The site on this Nostoc protein, a prepilin-type N-terminal cleavage/methylation domain-containing protein, posed a problem of mixed chemistry. Most of it consisted of loops rich in glutamate, lysine and asparagine, with a small hydrophobic patch on the strands and a tyrosine on a helix. A nanobody covering such a surface has to fit the nonpolar part while giving new partners to the polar groups it takes out of water.

Target sequence: MSCKAFQALGTSTASSFNQAQQSYYLNHERFSTSLSELQTNIEPKMGKYNFFVKTINSPKKHEITYFYAVSSLSGLKSYVSAVAVIPDVNSKNNDILTITITCETNSPSQNKPTDPQIKNTDLSCGKEQFEIKH

Starting nanobody: QLQLVESGGGLVQAGGSLRLSCTASGRTRVMGWFRQGPGKEREFVARIMVNFGLTYYADSVKGRFTISRDNAKNTLYLQMNSLKSEDTAVYYCAAQGRYRTLDPDTVDSWGKGTRVTVSS

A model of the two together, with the target as the first chain:
């Protein structure tokens, strides 16, 4: 399997995680803290990546969950994604939305990528990363 | 299970100011104030989305009242300025753990109320 094919698994798994967390939030009003709780087929180790979750559900912080796809090979890029809660500013019913971002490291890396940052209603990638569209 | 404790009510002359407080014992996502005047139904005053600081006011208090929150102390405030005799009421703190408007029929918890009397 080529580097391109291994990296495609990293990005597709991040996308699946993001969608699963959005659905999970709609049903539970919190993000899941674990891959197994999300009822996905995402295993902690798959396709030359180690997968990790970090979730912040604290009432005193932004509600956000992170997914990491950390390469186990030198020469593969790593990924970090986030799903965050923001207010629907057009709603008079105090509705919320969830937003996502998926970030790729600029260079191959076997280190956990820096977390995406949330500022008001916008997510942005960390240092030495760029956003993957879709 | 969620406990709300109000304070800050009292007697004040028309044109004066008061600040109400409400401390919550647990997690909240929307908090607000309702009031009930003599012989009237309980009515909405103001609400805030706790973590976002977004506020919504009844037309009758807009520009005179300010709702705010100290997240570190888990405390909701209502600053009431330019008070009028029609502001005389028992003020109730309300809170809920879900993101939606405060509806008296679905609010998770109410405080016991604090009385505000505005004299002419």
């Amino acid at each position: 399997m080529s580097c391109k094919a291994f990296q495609a698994l990293g990005t597709s798994t991040a996308s699946s995680f993001n969608q699963a967390q959005q659905s999970y939030y709609l049903n539970h009003e919190r993000f899941s803290t674990s891959l197994s709780e999300l009822q996905t087929n995402i295993e902690p180790k798959m396709g030359k990546y180690n997968f990790f979750v970090k979730t912040i559900n604290s009432p005193k912080k932004h509600e956000i969950t992170y997914f990491y796809a950390v390469s186990s090979l030198s020469g593969l890029k790593s990924y970090v994604s986030a799903v965050a809660v923001i207010p629907d500013v057009n709603s008079k019913n105090n509705d919320i939305l969830t937003i996502t971002i998926t970030c790729e490291t600029n260079s191959p890396s076997q280190n956990k990528p820096t977390d995406p940052q949330i500022k008001n209603t916008d997510l942005s990638c960390g240092k030495e990363q760029f956003e993957i569209k879709h | 299970q969620l406990q709300l404790v109000e304070s800050g009510g009292g007697l004040v002359q028309a044109g004066g100011s008061l600040r109400l407080s409400c401390t919550a014992s647990g997690r909240t996502r929307v908090m607000g104030w309702f009031r009930q005047g003599p012989g009237k139904e309980r009515e909405f005053v103001a609400r805030i989305m706790v973590n976002f600081g977004l506020t919504y006011y009844a037309d009758s208090v807009k520009g005179r009242f300010t709702i705010s929150r100290d997240n570190a102390k888990n405390t909701l405030y209502l600053q009431m300025n330019s008070l009028k005799s029609e502001d005389t009421a028992v003020y109730y703190c309300a809170a809920q753990g879900r993101y939606r408007t405060l509806d008296p029929d679905t609010v998770d918890s109410w405080g016991k109320g604090t009385r505000v009397t505005v004299s002419s």

Every structure and outcome here reflects how a prediction model saw the interface, and none was measured at the bench. Residues are numbered sequentially along each chain, not by an antibody scheme. Each variant was compared with the parent sequence, the best design up to that point.

## Variant 1: Y99L

Y99L, in the nanobody's CDR3, made predicted binding much weaker. The tyrosine had hydrogen-bonded to target E63 while resting against target I96, and with leucine the model could no longer place the nanobody reliably. Leucine kept the hydrophobic character but lacked the ring and hydroxyl, which suggested that hydrophobicity alone was insufficient here.

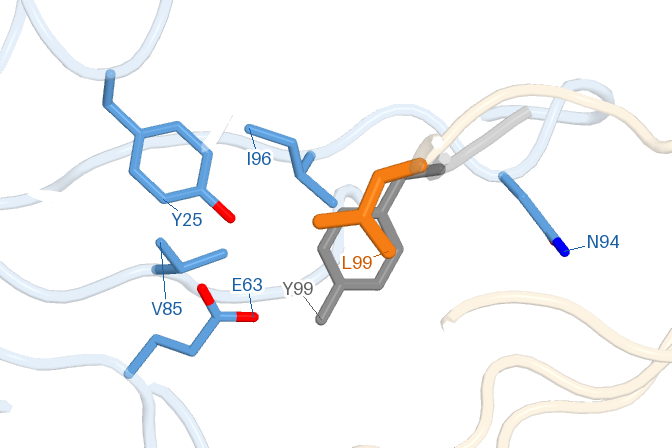
Y99L among target Y25, E63, V85, N94 and I96, with the old side chain gray, the new one orange and target residues blue. These views use one predicted model apiece and draw its polar contacts as dashes; the text goes by what most predictions agree on, which may be fewer bonds.

## Variant 2: M49L and G97V

Combining M49L, at the start of CDR2, with G97V in CDR3 gave a far poorer predicted binder. M49 had lain against target P87 and N94, whereas G97 had no consistent contact. No trustworthy complex emerged. Branched leucine may have fitted worse than flexible methionine, or valine may have strained the loop, but the two effects could not be separated.

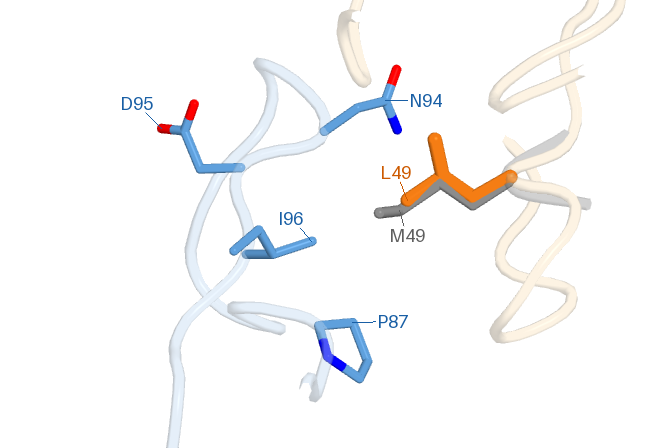
M49L overlaid on the parent's pose, beside target P87, N94, D95 and I96.

## Variant 3: R27G and R100G

With R27G in CDR1 and R100G in CDR3, the modelled interaction got much stronger, and both edits entered the parent sequence. R27 had formed a salt bridge with target E63, a hydrogen bond to the N57 backbone and a contact with P59. Glycine only grazed P59.

At position 100, an arginine that had merely brushed target N93 and N94 gave way to a glycine whose backbone hydrogen-bonded to that of N94. Binder Y56 also gained a bond to the target's S91 backbone and contact with N94. Shedding bulk plausibly let CDR3 settle against this loop, although neither edit was tested alone.

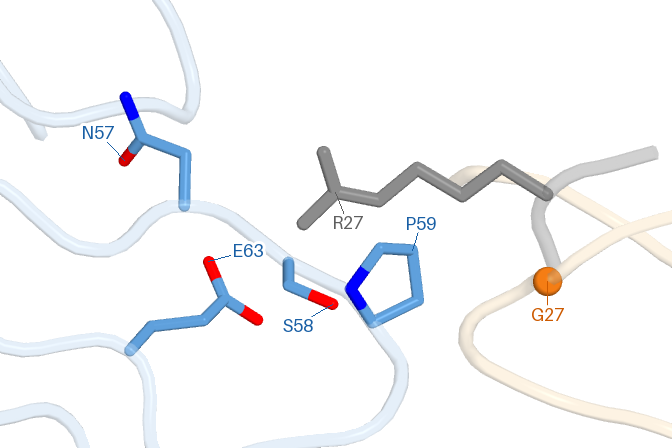
R27G next to target N57, S58, P59 and E63.

## Variant 4: R29L and G100Y

R29L in CDR1, together with G100Y, was computed to be strongly unfavorable. Binder R29 had hydrogen-bonded to the target's Y25 and E29 backbone and formed salt bridges with target E29 and E63, while G100 had paired with the N94 backbone. The variant's placement was too uncertain to read. Leucine could offer none of arginine's polar interactions, and tyrosine may also have crowded the backbone pairing.

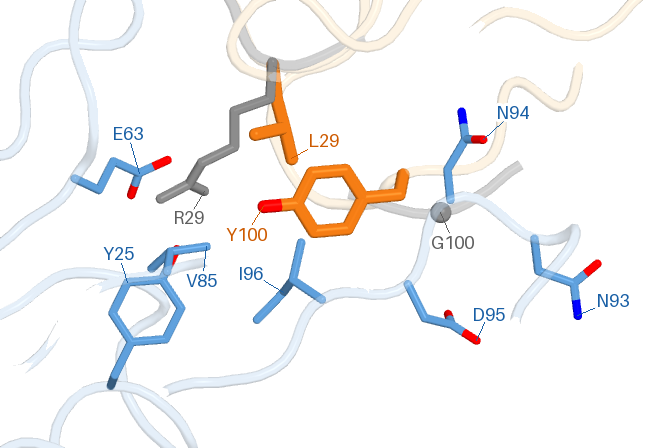
G100Y and R29L overlaid on the parent's pose, with target Y25, E63, N93 and N94 among the residues drawn.

## Variant 5: T28Y, N51T and T106S

The variant carrying T28Y, N51T and T106S, an edit in each CDR, was a better predicted binder and became the parent sequence. N51 had leaned on target P59 and hydrogen-bonded to the backbones of P59 and K61. Threonine kept the P59 bond, gave up the one to K61 and nestled against H62, a role suited to its hydroxyl and methyl groups.

Position 28 still only skimmed target P59, and position 106 remained without a stable contact. Elsewhere, binder R29 gained contact with P59 and framework N74 bonded to target K60, while binder R47 lost its bond to N94. The clearest local change was at 51, but the gain belonged to the set.

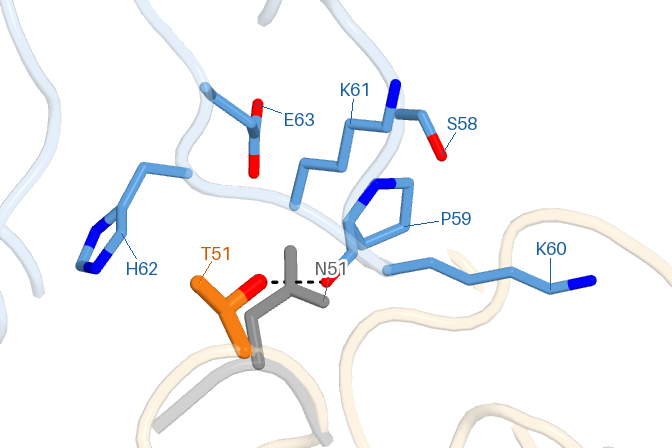
N51T beside the target segment from S58 to E63.

## Variant 6: L54S and Y99L

L54S in CDR2, paired with Y99L, left the nanobody far less likely to bind, by the model. L54 had covered target P87, and Y99 by now touched V85 as well as I96 while bonding to E63. The model found no convincing arrangement. Y99L had been very damaging alone in an earlier parent, so any cost of serine at 54 remained unknown.

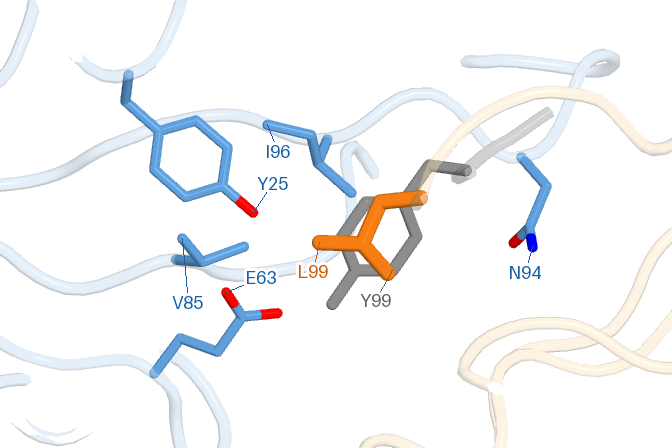
Y99L with target Y25, E63, V85, N94 and I96.

## Variant 7: G26A, Y99Q and G100P

Predicted binding was much weaker with G26A in CDR1 plus Y99Q and G100P. G26 had no regular partner, but Y99 had linked target E63 to the hydrophobic patch, and the G100 backbone had bonded to target N94. The new complex was unreliable, leaving only chemical inference: glutamine could hydrogen-bond but had no aromatic face, and proline removed a backbone NH and constrained the loop.

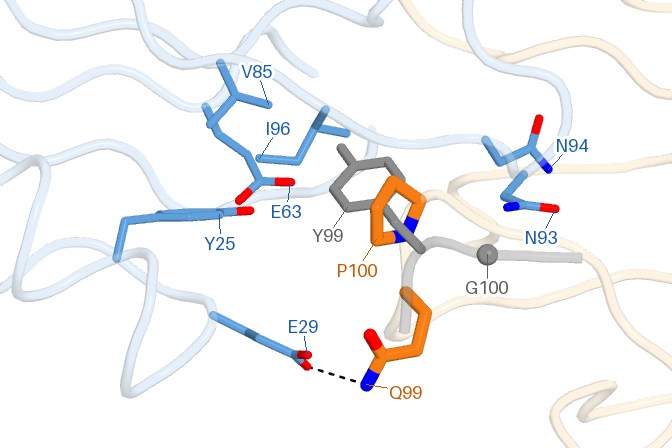
Y99Q and G100P amid target Y25, E29, E63, V85, N93, N94 and I96.

## Variant 8: R29Y and T101Q

R29Y and the CDR3 edit T101Q produced a much poorer predicted binder. Tyrosine at 29 touched target P59 and E63 and hydrogen-bonded to the latter, but arginine's salt bridge and its bonds to target Y25 and the E29 backbone were gone. Binder Y99 lost its bond to E63 and G100 lost part of its bonding to N94, although R47 regained a bond there.

Q101 preserved threonine's backbone pairing and contact with target N93. That pointed to R29Y as the likelier cause, with a neutral hydroxyl standing in poorly for a charged guanidinium.

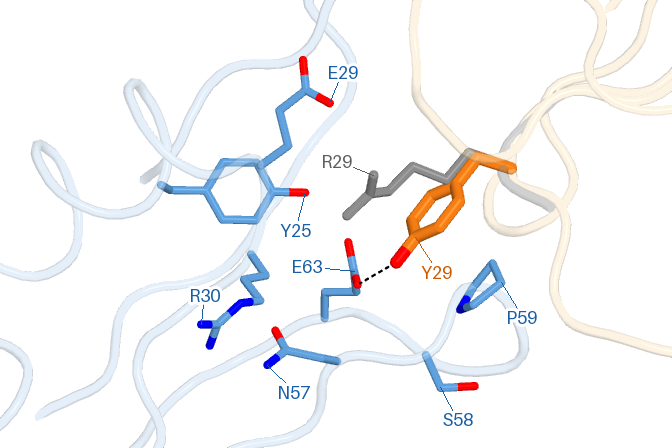
R29Y near target Y25, E29, R30, P59 and E63.

## Variant 9: M49K and T51L

Two CDR2 edits, M49K and T51L, sharply weakened the modelled interaction. In the parent, M49 had rested on target N94, and T51 had bonded to the P59 backbone while touching H62. The variant had no well-defined binding mode. Lysine may have brought a charge into a partly buried spot, and leucine removed the hydroxyl at 51; either could have been responsible.

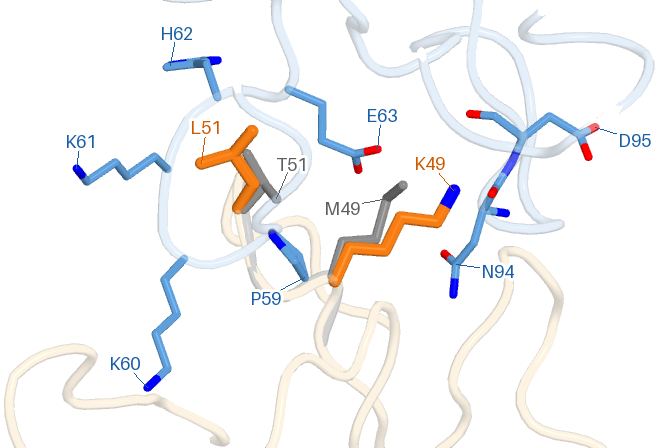
T51L and M49K overlaid on the parent's pose, near target P59 to E63, N94 and D95.

## Variant 10: R29V

On its own, R29V was computed to be highly unfavorable. Arginine had reached target Y25, the E29 backbone, P59 and E63, and with valine the model could not settle on a placement. This isolated position 29 and, in line with the leucine and tyrosine variants, suggested a need for length, positive charge and hydrogen-bond donors together.

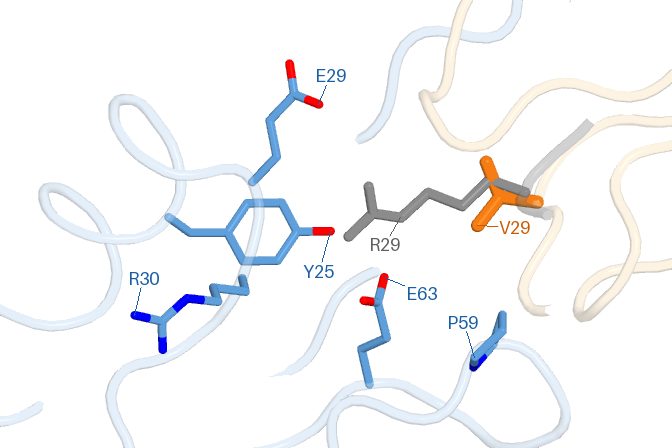
R29V facing target Y25, E29, R30, P59 and E63.

## Variant 11: T51I and Y99K

By the model, a nanobody with T51I and Y99K was much less likely to bind. No dependable contacts could be read from it. Isoleucine retained threonine's branching but had no hydroxyl to offer the target's P59 backbone. Lysine might in principle have paired with target E63, but lacked a ring to lay against V85 and I96. Either loss, or both, could have mattered.

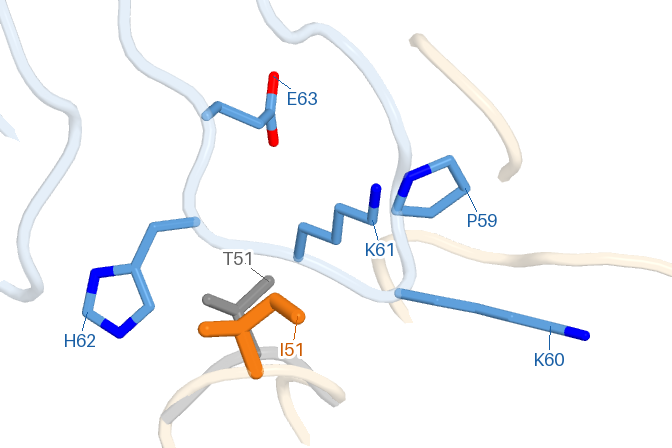
T51I alongside target P59, K60, K61, H62 and E63.

## Variant 12: T101K

T101K left predicted binding essentially unchanged and was not carried forward. Lysine made the same backbone hydrogen bond and contact with target N93 as threonine, and binder R47 recovered its bond to N94. Position 101 appeared to work mainly through its main chain, as the contacts of glutamine had also suggested.

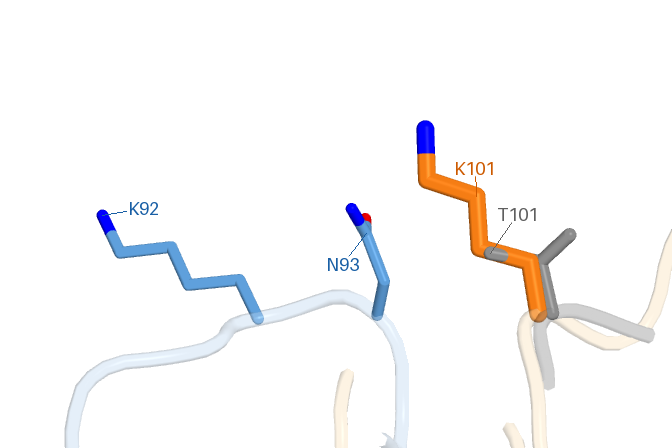
T101K beside target K92 and N93.

## Variant 13: Y28T, T51R and G100R

When T51R was combined with the reversions Y28T and G100R, the modelled interaction got far weaker. Position 28 lost its glancing contact with target P59. R51 lay against P59 and E63 and formed a salt bridge with E63, at the expense of threonine's bond to the P59 backbone and contact with H62.

R100 still bonded to target N94, but no longer backbone to backbone. Binder Y99 lost contact with V85 and T101 stopped nestling against N93, while R47 regained its N94 bond. The new salt bridge apparently could not offset a looser fit, though no single edit could be blamed.

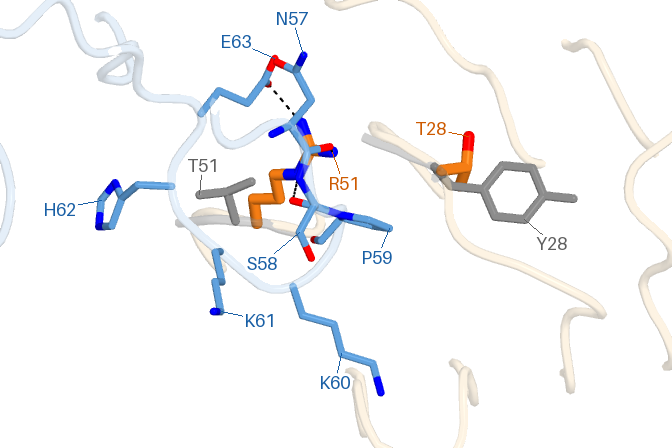
T51R and Y28T along the target segment from N57 to E63.

## Variant 14: R47N

R47N, on the strand leading into CDR2, made predicted binding stronger and was kept. Arginine had stretched to the target's K92 backbone while lying against N94; the shorter asparagine hydrogen-bonded to N94 instead. Binder V30 also came into contact with N94, while T101 lost its close fit against N93 but retained the backbone bond.

R47 had bonded to N94 in several variants that were no better, so that bond alone was an unlikely explanation. A compact, neutral amide may simply have suited this asparagine-rich loop better.

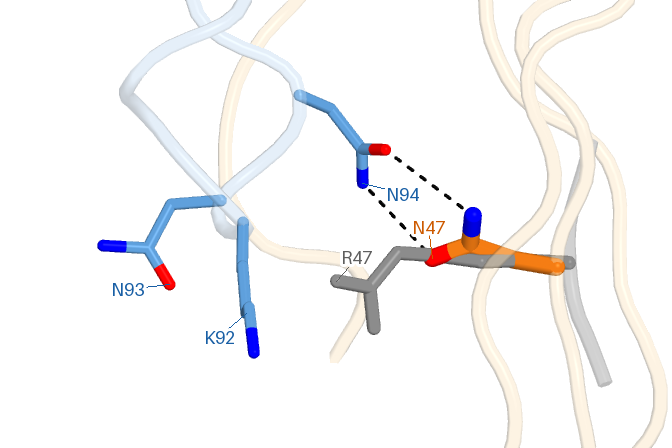
R47N next to target K92, N93 and N94.

## Variant 15: Y99I

The single edit Y99I yielded a far poorer predicted binder. Isoleucine touched target Y25, E29, D95 and I96 and made a backbone hydrogen bond to E29, but tyrosine's bond to E63 and contact with V85 disappeared. Binder R29 gained a salt bridge with target E29 while losing its bond to Y25, and binder M49 and T51 came away from P87 and H62, respectively. These scattered changes suggested that tyrosine had helped hold the wider interface in register.

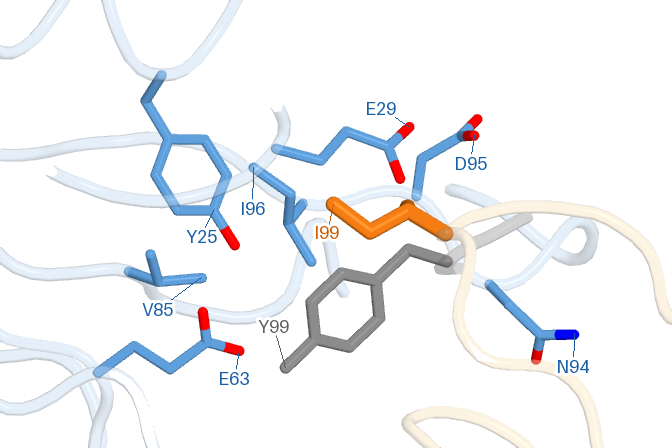
Y99I surrounded by target Y25, E29, E63, V85, D95 and I96.

## The best design and what the target favors

Variant 14 ranked highest and was a far better predicted binder than the start. It carried R27G, T28Y, R47N, N51T, R100G and T106S, and its interface was modelled with confidence.

Final nanobody: QLQLVESGGGLVQAGGSLRLSCTASGGYRVMGWFRQGPGKEREFVANIMVTFGLTYYADSVKGRFTISRDNAKNTLYLQMNSLKSEDTAVYYCAAQGRYGTLDPDSVDSWGKGTRVTVSS

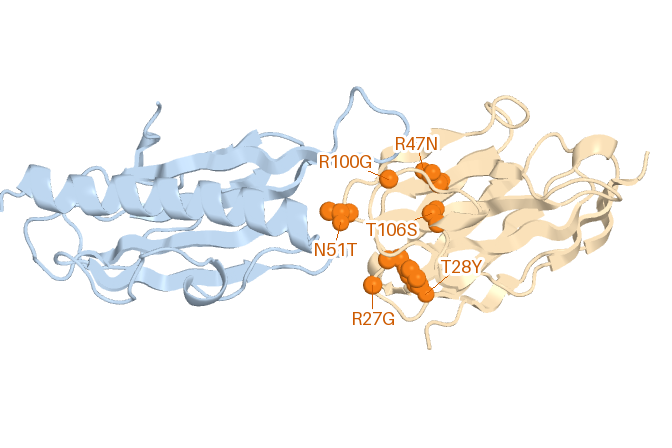
The final complex, with the target pale blue, the binder pale orange and side chains that differ from the start as orange spheres.

The predictions most clearly favored arginine at binder position 29 and tyrosine at 99. Both engaged target E63, with the arginine also reaching Y25, the E29 backbone and P59, and the tyrosine covering V85 and I96. Binder M49, F52 and L54 supplied nonpolar contact around target P87, though their individual contributions were never isolated.

Along the target's loops, the model preferred small residues: asparagine at 47 for target N94 and, on the evidence of combined edits, glycine at 100 for the N94 backbone and threonine at 51 for P59 and H62. Position 101 paired with N93 through its backbone and accepted lysine as readily as threonine.

The predictions argued against replacing R29 or Y99, particularly with aliphatic residues, and more tentatively against bulk at 51 or 100. New contacts, even a salt bridge, did not improve predicted binding when they came with the loss of these hydrogen bonds.